# Designing a minibinder against a germin-like protein

How can a small protein grip a surface where greasy side chains, backbone polar groups and charges lie side by side? Covering the grease is favorable, but any polar group shut away from water needs a new partner. This is the problem posed by a germin-like protein from flowering plants (Mesangiospermae).

Target sequence: MVRIDFRPFGLNPPHTHPRATEILVVLEGTLFVGFVTSSSGNRLITKTLNQGDVFVFPEGLIHFQKNTGRTRAVALAGMSSQNSGVIMIPSTIFGSNPAIPDDILSQAFQADKRVVNILRAPYRPRIGEVTDSEEQL

Starting minibinder, 91 residues: GSSSSSSLEFLLINADGVDDDSEAEVVVEDSNGNLHPKEVRAKDLSKFLKEHGEKEKLIRLLKKMVRVLKKRGVSKKVLKNVEKILRIVRR

Co-folded model of the target and the binder:
Amino acid sequence: MVRIDFRPFGLNPPHTHPRATEILVVLEGTLFVGFVTSSSGNRLITKTLNQGDVFVFPEGLIHFQKNTGRTRAVALAGMSSQNSGVIMIPSTIFGSNPAIPDDILSQAFQADKRVVNILRAPYRPRIGEVTDSEEQL
Amino acid sequence: GSSSSSSLEFLLINADGVDDDSEAEVVVEDSNGNLHPKEVRAKDLSKFLKEHGEKEKLIRLLKKMVRVLKKRGVSKKVLKNVEKILRIVRR
């Protein structure tokens, strides 16, 4: 199990655990959490969690947590597998090495290549430093 | 994992939902692949989870959570709440 500390207004961005269900309990503060369903409609399911509240993120679904408060929040999270994996959606799509070609992302997002490059800029790897961090929480 | 199910999408009991009349919100996949939120009373939750094949996985996760909460000396209020959820699910 992993302790997760959230600064005021801190975000754990949209991500997935491909091989595990996640259980989370709020130890301190308040978290706004949610996941997107995998069936047609891409339904967003959300909840505001207070201290002692428990939430389950289904295996493989894209999900997130945000501290919407002015004080820190703390959660304890557990996985149904020791080999859960993690895919951070923004950094994976825009920060892969080598990069996904601009024309593929432009077509997928229905956006001009300039928009794709703006979204990509925060995730561009620096020389020699980034590729291992995308697999860890 | 010893258990697997893709048919139940799941949202959980808050601290206020720890008595028999409290409700857990769950998400269930219908025969067309559509997901529906439902409210399940705490007294019915164990049977509901068993019927959807999720009971043993959730028990395993909650037991692990209780063990870690005890070891770290976390708030007694949080531990008691999680232990009560585990008892409800195990029914």

The structures are computed, and each effect reflects a model's rating of the predicted interface, with nothing measured.

In the starting design, binder strand 1 pairs with the target strand around Val54. Binder helix 2 covers target Met1, Ile23, Val25 and Leu76, helix 3 lies near target Gly52, and strands 2 and 3 face target Thr37 to Ile45. Each round mutates the binder and compares it with the current lead, initially the starting design.

## Strand 1 and helix 2

Q: In round 1, what does L12D/A15P/G33K/L69E do?

A: It brings a large predicted loss, and the complex can no longer be modelled reliably. In the current lead, binder Leu12 and Leu69 touch target Phe55 and Leu76, while the backbones of binder Ala15 and Gly33 hydrogen-bond to target Asp53 and Ser39. Acids suit greasy partners poorly and proline lacks a backbone NH, so several mutations could be responsible.

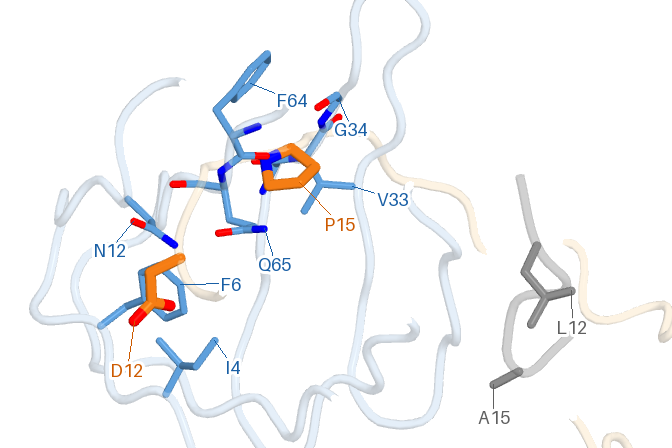
L12D and A15P, with the variant laid onto the earlier pose, show old side chains in gray, new ones in orange and target residues, including Phe6, Phe32 and Phe64, in blue. These views use one predicted model apiece and draw its polar contacts as dashes; the text follows the consensus of the predictions, so the two can differ.

Q: How does E9L/L12S/M65F/V82I fare in round 2?

A: It is predicted to bind worse. On helix 2, Phe65 keeps methionine's contacts with target Met1 and Ile23 to Val25 and also reaches Leu76 to Gly78. On helix 3, Ile82 settles against target Val25. Strand 1 gives ground, however: position 9 loosens from target Pro58, Ser12 trades target Phe55 for Lys47, and binder Ile13 loses its backbone bond to target Val54. The extra packing may not repay the weaker strand pairing.

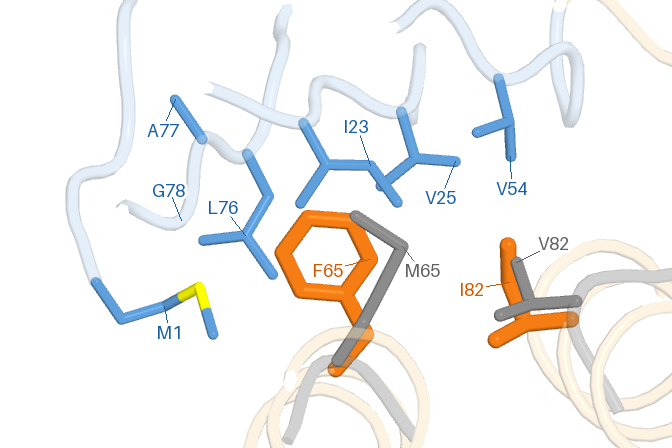
M65F and V82I appear with target Ile23, Val25, Val54 and Leu76.

Q: Round 3 tries F10L/L35H/M65W/V78Y. What follows?

A: The predicted loss is large, with no trustworthy binding arrangement. The original binder residues all make contact: Phe10 with target Val56, Leu35 with Thr37, Met65 with the patch around Ile23, and Val78 with Leu27, Gln51 and Gly52. Tryptophan and tyrosine may be too bulky here, though neither is tested alone.

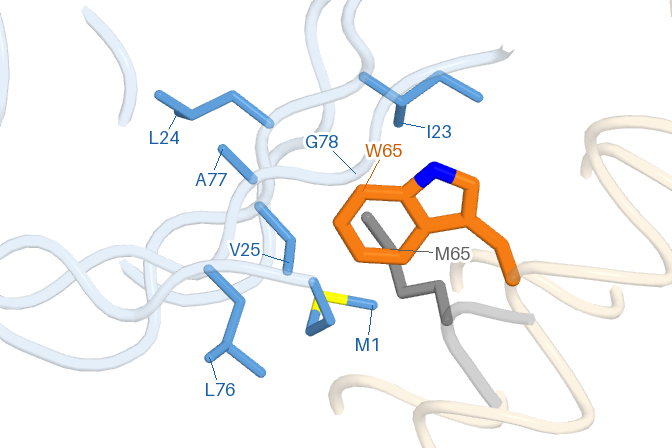
M65W is shown with target Met1, Ile23, Val25 and Leu76.

Q: What comes of L12S/L35V/L61M/R72M in round 4?

A: This set gives a predicted gain and becomes the current lead. On helix 2, Met61 retains leucine's contacts with target Ile23, Met79 and Ser80 and adds Thr21 and Glu22. Met72 rests against target Leu76, where arginine only grazed Arg3. Flexible nonpolar chains plausibly fit this surface well, and a like-charge encounter disappears. Binder Val35 still touches target Thr37, Ser12 again moves to target Lys47, and binder Glu29 gains a hydrogen bond to target Ser39. No single mutation can claim the credit.

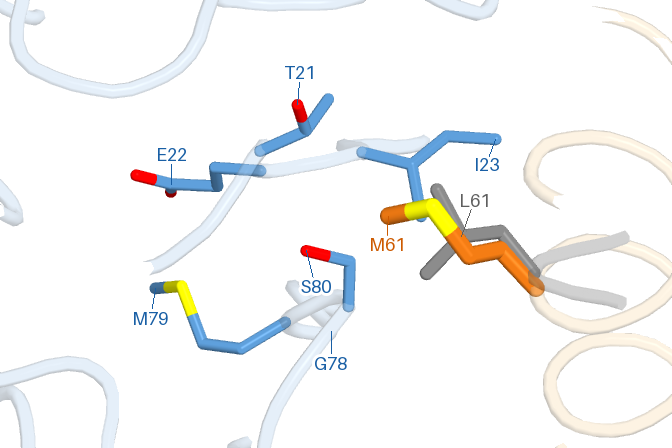
L61M is drawn beside target Thr21, Glu22, Ile23, Met79 and Ser80.

## The sheet and helix 3

Q: Where does V35A/P37V/I85K leave the design in round 5?

A: Predicted binding is about unchanged, and the current lead stays. On strand 3, Ala35 still meets target Thr37 and Val37 sits closer to target Arg43 than proline did. On helix 3, Lys85 keeps isoleucine's contact with target Val54, presumably through its hydrocarbon stem. Binder Val27 gains target Phe35, but binder Ala15 and Glu25 lose their polar links to target Asp53 and Lys47. These changes may cancel.

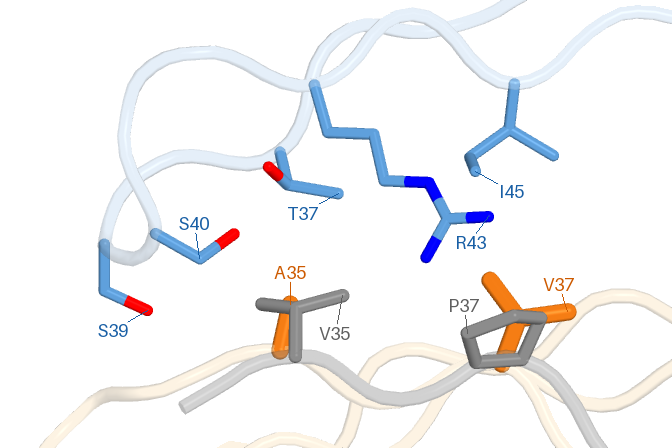
V35A and P37V are shown near target Thr37, Arg43 and Ile45.

Q: What is the effect of A15V/D16S/N81K in round 6?

A: The variant is predicted to bind better and takes over as the current lead. Binder Ala15 had bonded through its backbone to target Asp53; Val15 instead pairs with the backbone of target Val54. Binder Ile13 and Ser12 now bond to the backbone of target Val56, suggesting that strand 1 has slid by two residues. On helix 3, Lys81 replaces asparagine's hydrogen bond to target Gly52 with a salt bridge to Asp53, and Ser16 removes a negative charge near that same acid. Valine's preference for strands and the better charge match could both contribute.

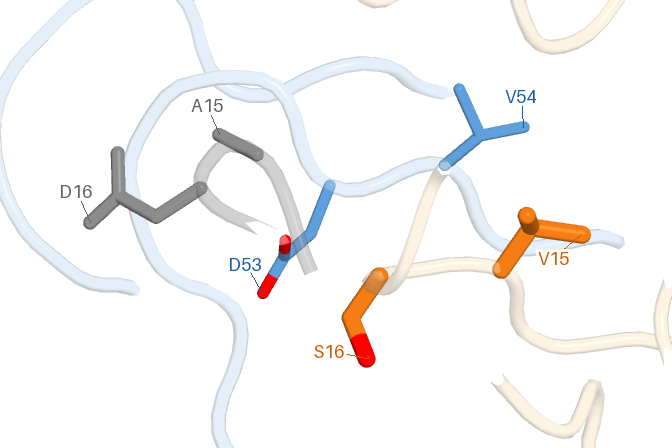
A15V and D16S appear with target Asp53 and Val54, the old binder laid onto the new pose.

Q: Round 7 makes K77A alone. Does it matter?

A: The prediction hardly moves, so the mutation is not kept. Binder Lys77 on helix 3 only brushes target Gln51, and alanine makes no lasting contact. This lysine apparently contributes little.

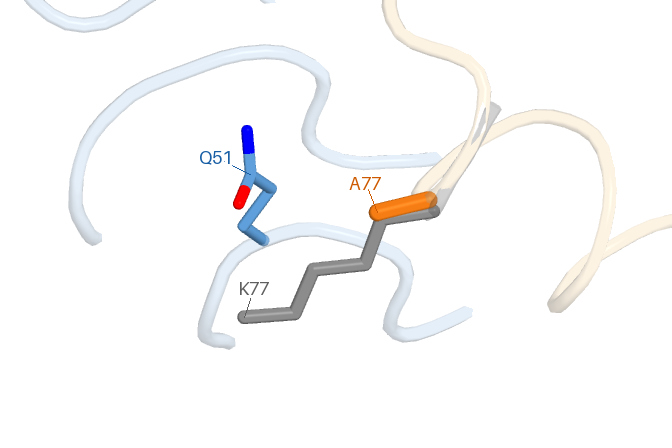
K77A is shown with target Gln51.

Q: How does I13F/V27F/M65Y compare in round 8?

A: It is predicted to bind much worse. Binder Phe13 preserves the pairing with target Val56, and Phe27 adds target Phe55 to the existing Ile45 contact. Binder Tyr65 lets go of target Leu24 but hydrogen-bonds to the backbones of Ile23, Leu76 and Gly78, while binder Met61 swaps target Thr21 for Met79. The contacts look richer and do not explain the loss, although the added rings may strain the fit.

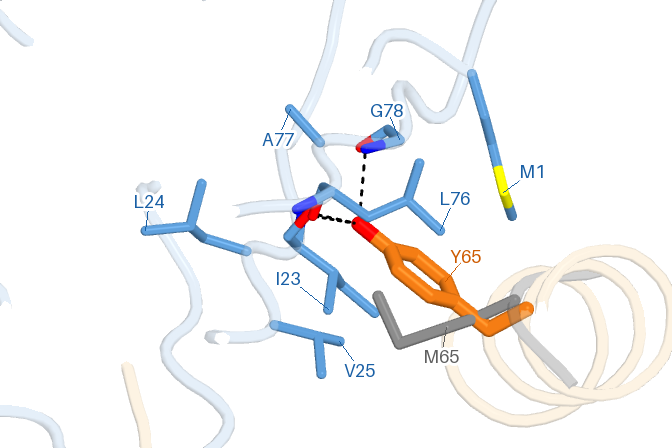
M65Y is drawn among target Ile23, Leu24, Leu76 and Gly78.

Q: And L11N, in round 9?

A: The result is a predicted loss. Both leucine and asparagine lie at the fringe of the interface, near target Pro58, yet binder Ile13 loses its backbone bond to target Val56. A new bond from binder Lys81 to the backbone of target Gln51 does not compensate. Asparagine is a poor strand former and may unsettle the pairing from two positions away.

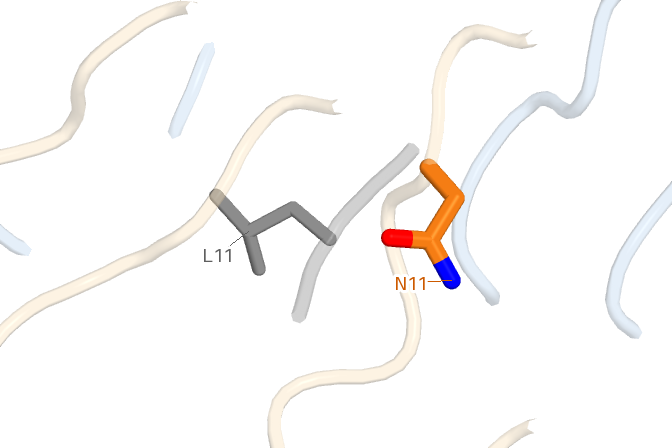
L11N is shown with the old binder laid onto the new pose and no target residue near enough to draw.

## Helix 2 and the neighboring strands

Q: What does E29Q/H36E/P37W/M65Y yield in round 10?

A: A large predicted loss results. On strand 2, Gln29 bonds to target Ser38, where glutamate bonded to Ser39. On strand 3, position 36 stays clear of the target and Trp37 reaches target Ile45. Tyr65 repeats its backbone bonds, while binder Ile13 and Leu62 lose their packing with target Val56 and Ile23. Tyr65 is a suspect because it recurs from round 8, but it again has company.

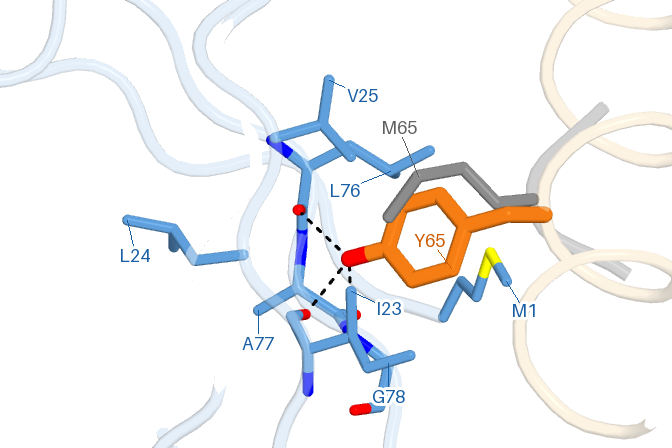
M65Y appears with target Met1, Ile23, Leu76 and Gly78.

Q: Round 11 introduces L11I/K57V/K77L. What happens?

A: Predicted binding gets worse. Binder positions 11 and 77 remain peripheral, but Val57 on helix 2 cannot replace lysine's hydrogen bond and contact with target Thr21. Binder Val15 also loses its backbone pairing with target Val54. Either missing bond could matter.

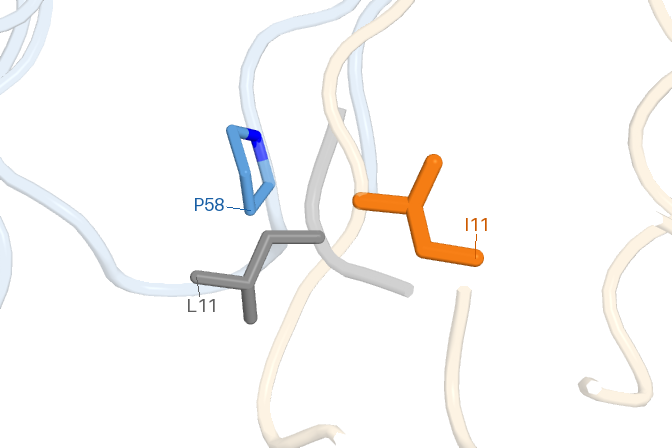
L11I is shown near target Pro58.

Q: What about G33Y/L58V/L62E/M65F in round 12?

A: The model predicts a large loss and finds no dependable placement for the binder. In the current lead, binder Leu58, Leu62 and Met65 gather around target Ile23, and Gly33 skims target Ser39 and Ser40. Glutamate would bring charge into the greasy cluster, and the rings could crowd either site.

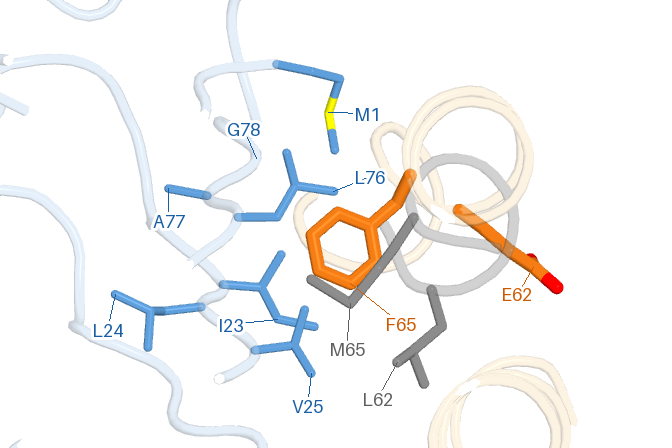
M65F and L62E are drawn with target Met1, Ile23 and Val25.

Q: How does S12Y/N14F/V35E/K81Q perform in round 13?

A: It is predicted to bind worse. Binder Tyr12 spreads over target Phe35, Ile45, Phe55 and Pro58 but gives up serine's bond to the Val56 backbone. Binder Phe14 adds target Leu49 and Asp53 to asparagine's contacts, and Glu35 bonds to target Thr37. Binder Gln81 bonds to target Gly52 but forfeits the Asp53 salt bridge. The lost polar links may outweigh the added coverage.

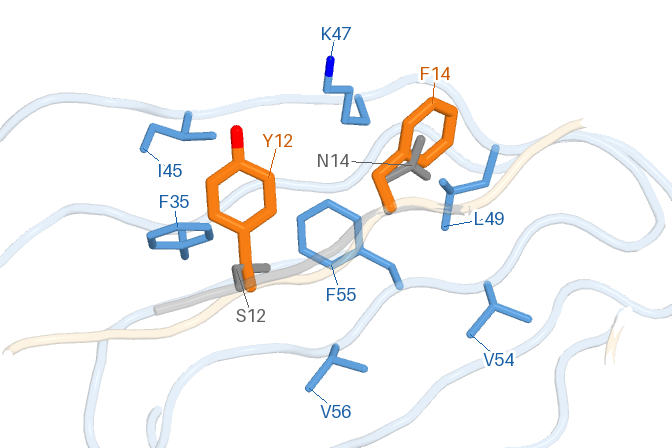
N14F and S12Y appear with target Phe35, Ile45, Lys47, Leu49 and Phe55.

## The target's serine loop and the surface around Lys47

Q: What does G33A do by itself in round 14?

A: This mutation gives a predicted loss. Binder Gly33 on strand 3 lies lightly against target Ser39 and Ser40, and alanine retains only Ser40. Such faint contacts explain little. The position may need glycine's backbone freedom or small size, consistent with the losses involving lysine and tyrosine there.

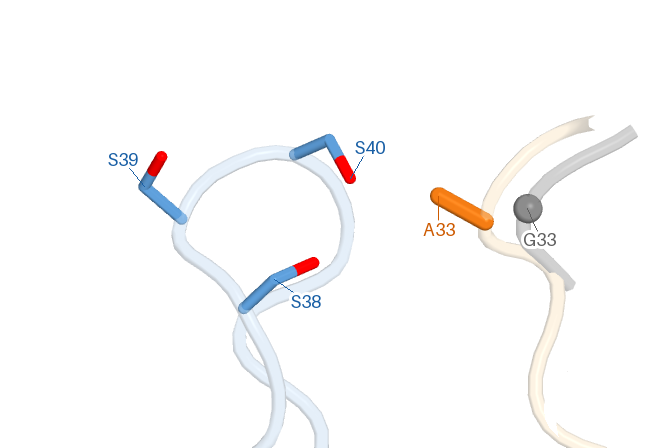
G33A is shown beside target Ser38, Ser39 and Ser40.

Q: Round 15 tests E29H. What is the verdict?

A: The variant is predicted to bind worse. Binder His29 leans on target Thr37 and lacks glutamate's hydrogen bond to Ser39, while binder Ile13 loses side-chain contact with target Val56. A carboxylate on a flexible arm probably suits the serine better than a ring does.

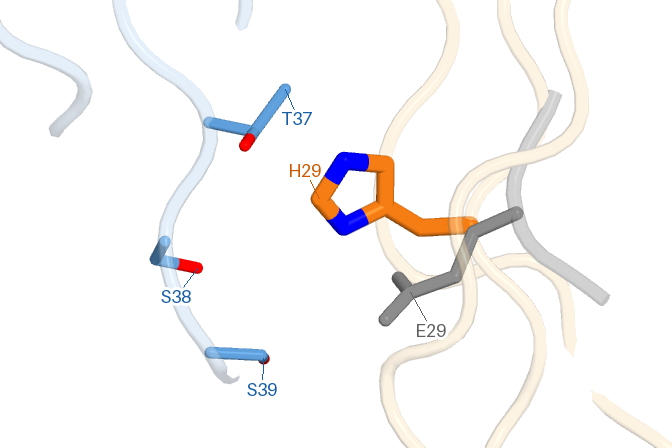
E29H is drawn with target Thr37, Ser38 and Ser39.

Q: What follows from N14A in round 16?

A: It earns a predicted gain and becomes the current lead. On strand 1, Ala14 touches target Lys47 and Phe55 just as asparagine did, so the contacts alone give no explanation. Alanine may avoid the cost of burying an amide against a hydrocarbon stem and an aromatic ring. Phenylalanine here was part of a loss in round 13, so small size may matter too.

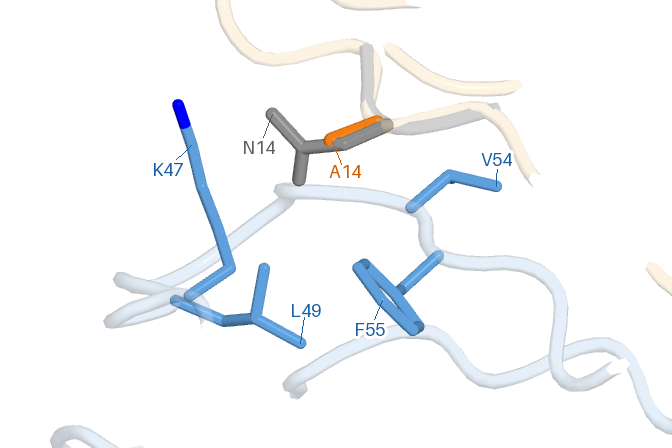
N14A appears with target Lys47, Leu49, Val54 and Phe55.

Q: How does V27I/E29Y/L62E/V68F fare in round 17?

A: Predicted binding is much worse. Binder Ile27 still meets target Ile45, and Phe68 still meets target Met1 and Leu76, though binder Lys64 loses Met1. Tyr29 drops the hydrogen bond to target Ser39, and Glu62 places a charge against target Ile23. These last two echo rounds 15 and 12 and are plausible causes.

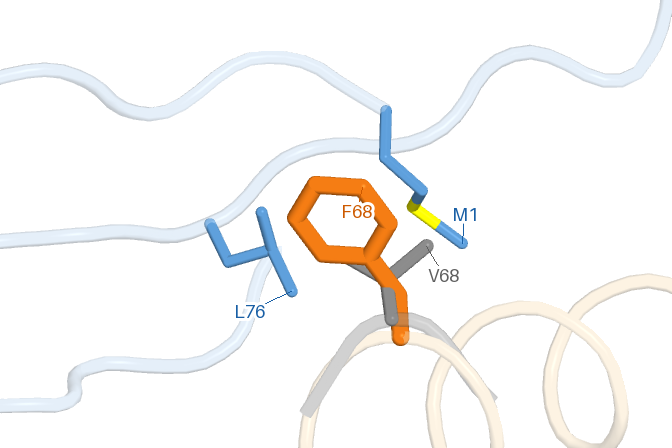
V68F is shown with target Met1 and Leu76.

## The whole interface

The best design comes from round 16 and carries L12S/N14A/A15V/D16S/L35V/L61M/R72M/N81K. It is predicted to bind much better than the starting design, with a confidently modelled interface.

Final sequence: GSSSSSSLEFLSIAVSGVDDDSEAEVVVEDSNGNVHPKEVRAKDLSKFLKEHGEKEKLIRMLKKMVRVLKKMGVSKKVLKKVEKILRIVRR

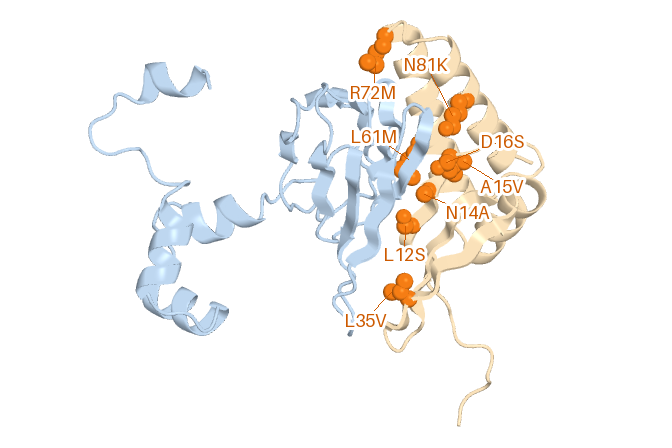
The final complex has the target in pale blue, the binder in pale orange and side chains that differ from the start as orange spheres.

The predictions favor a binder strand paired with target Val54 and Val56 through binder Val15 and Ile13, supported by Ser12, with leucine at 11 and a small nonpolar residue at 14. They also favor aliphatic cover from helix 2: binder Met61, Leu62, Met65, Val68, Leu69 and Met72 over target Met1, Ile23, Val25 and Leu76. Around the rim, the favored design pairs binder Lys81 with target Asp53, Glu25 with Lys47, Glu29 with Ser39 and Lys57 with Thr21. Binder position 77 tolerates trimming to alanine.

Single mutations argue against asparagine at binder position 11, histidine at 29 and even alanine in place of Gly33. Aromatics at 65 and acids at 62 or 69 also look unfavorable, though they appear only in combinations. Throughout, the predictions favor preserving strand pairing and polar partners over adding bulk for more contact.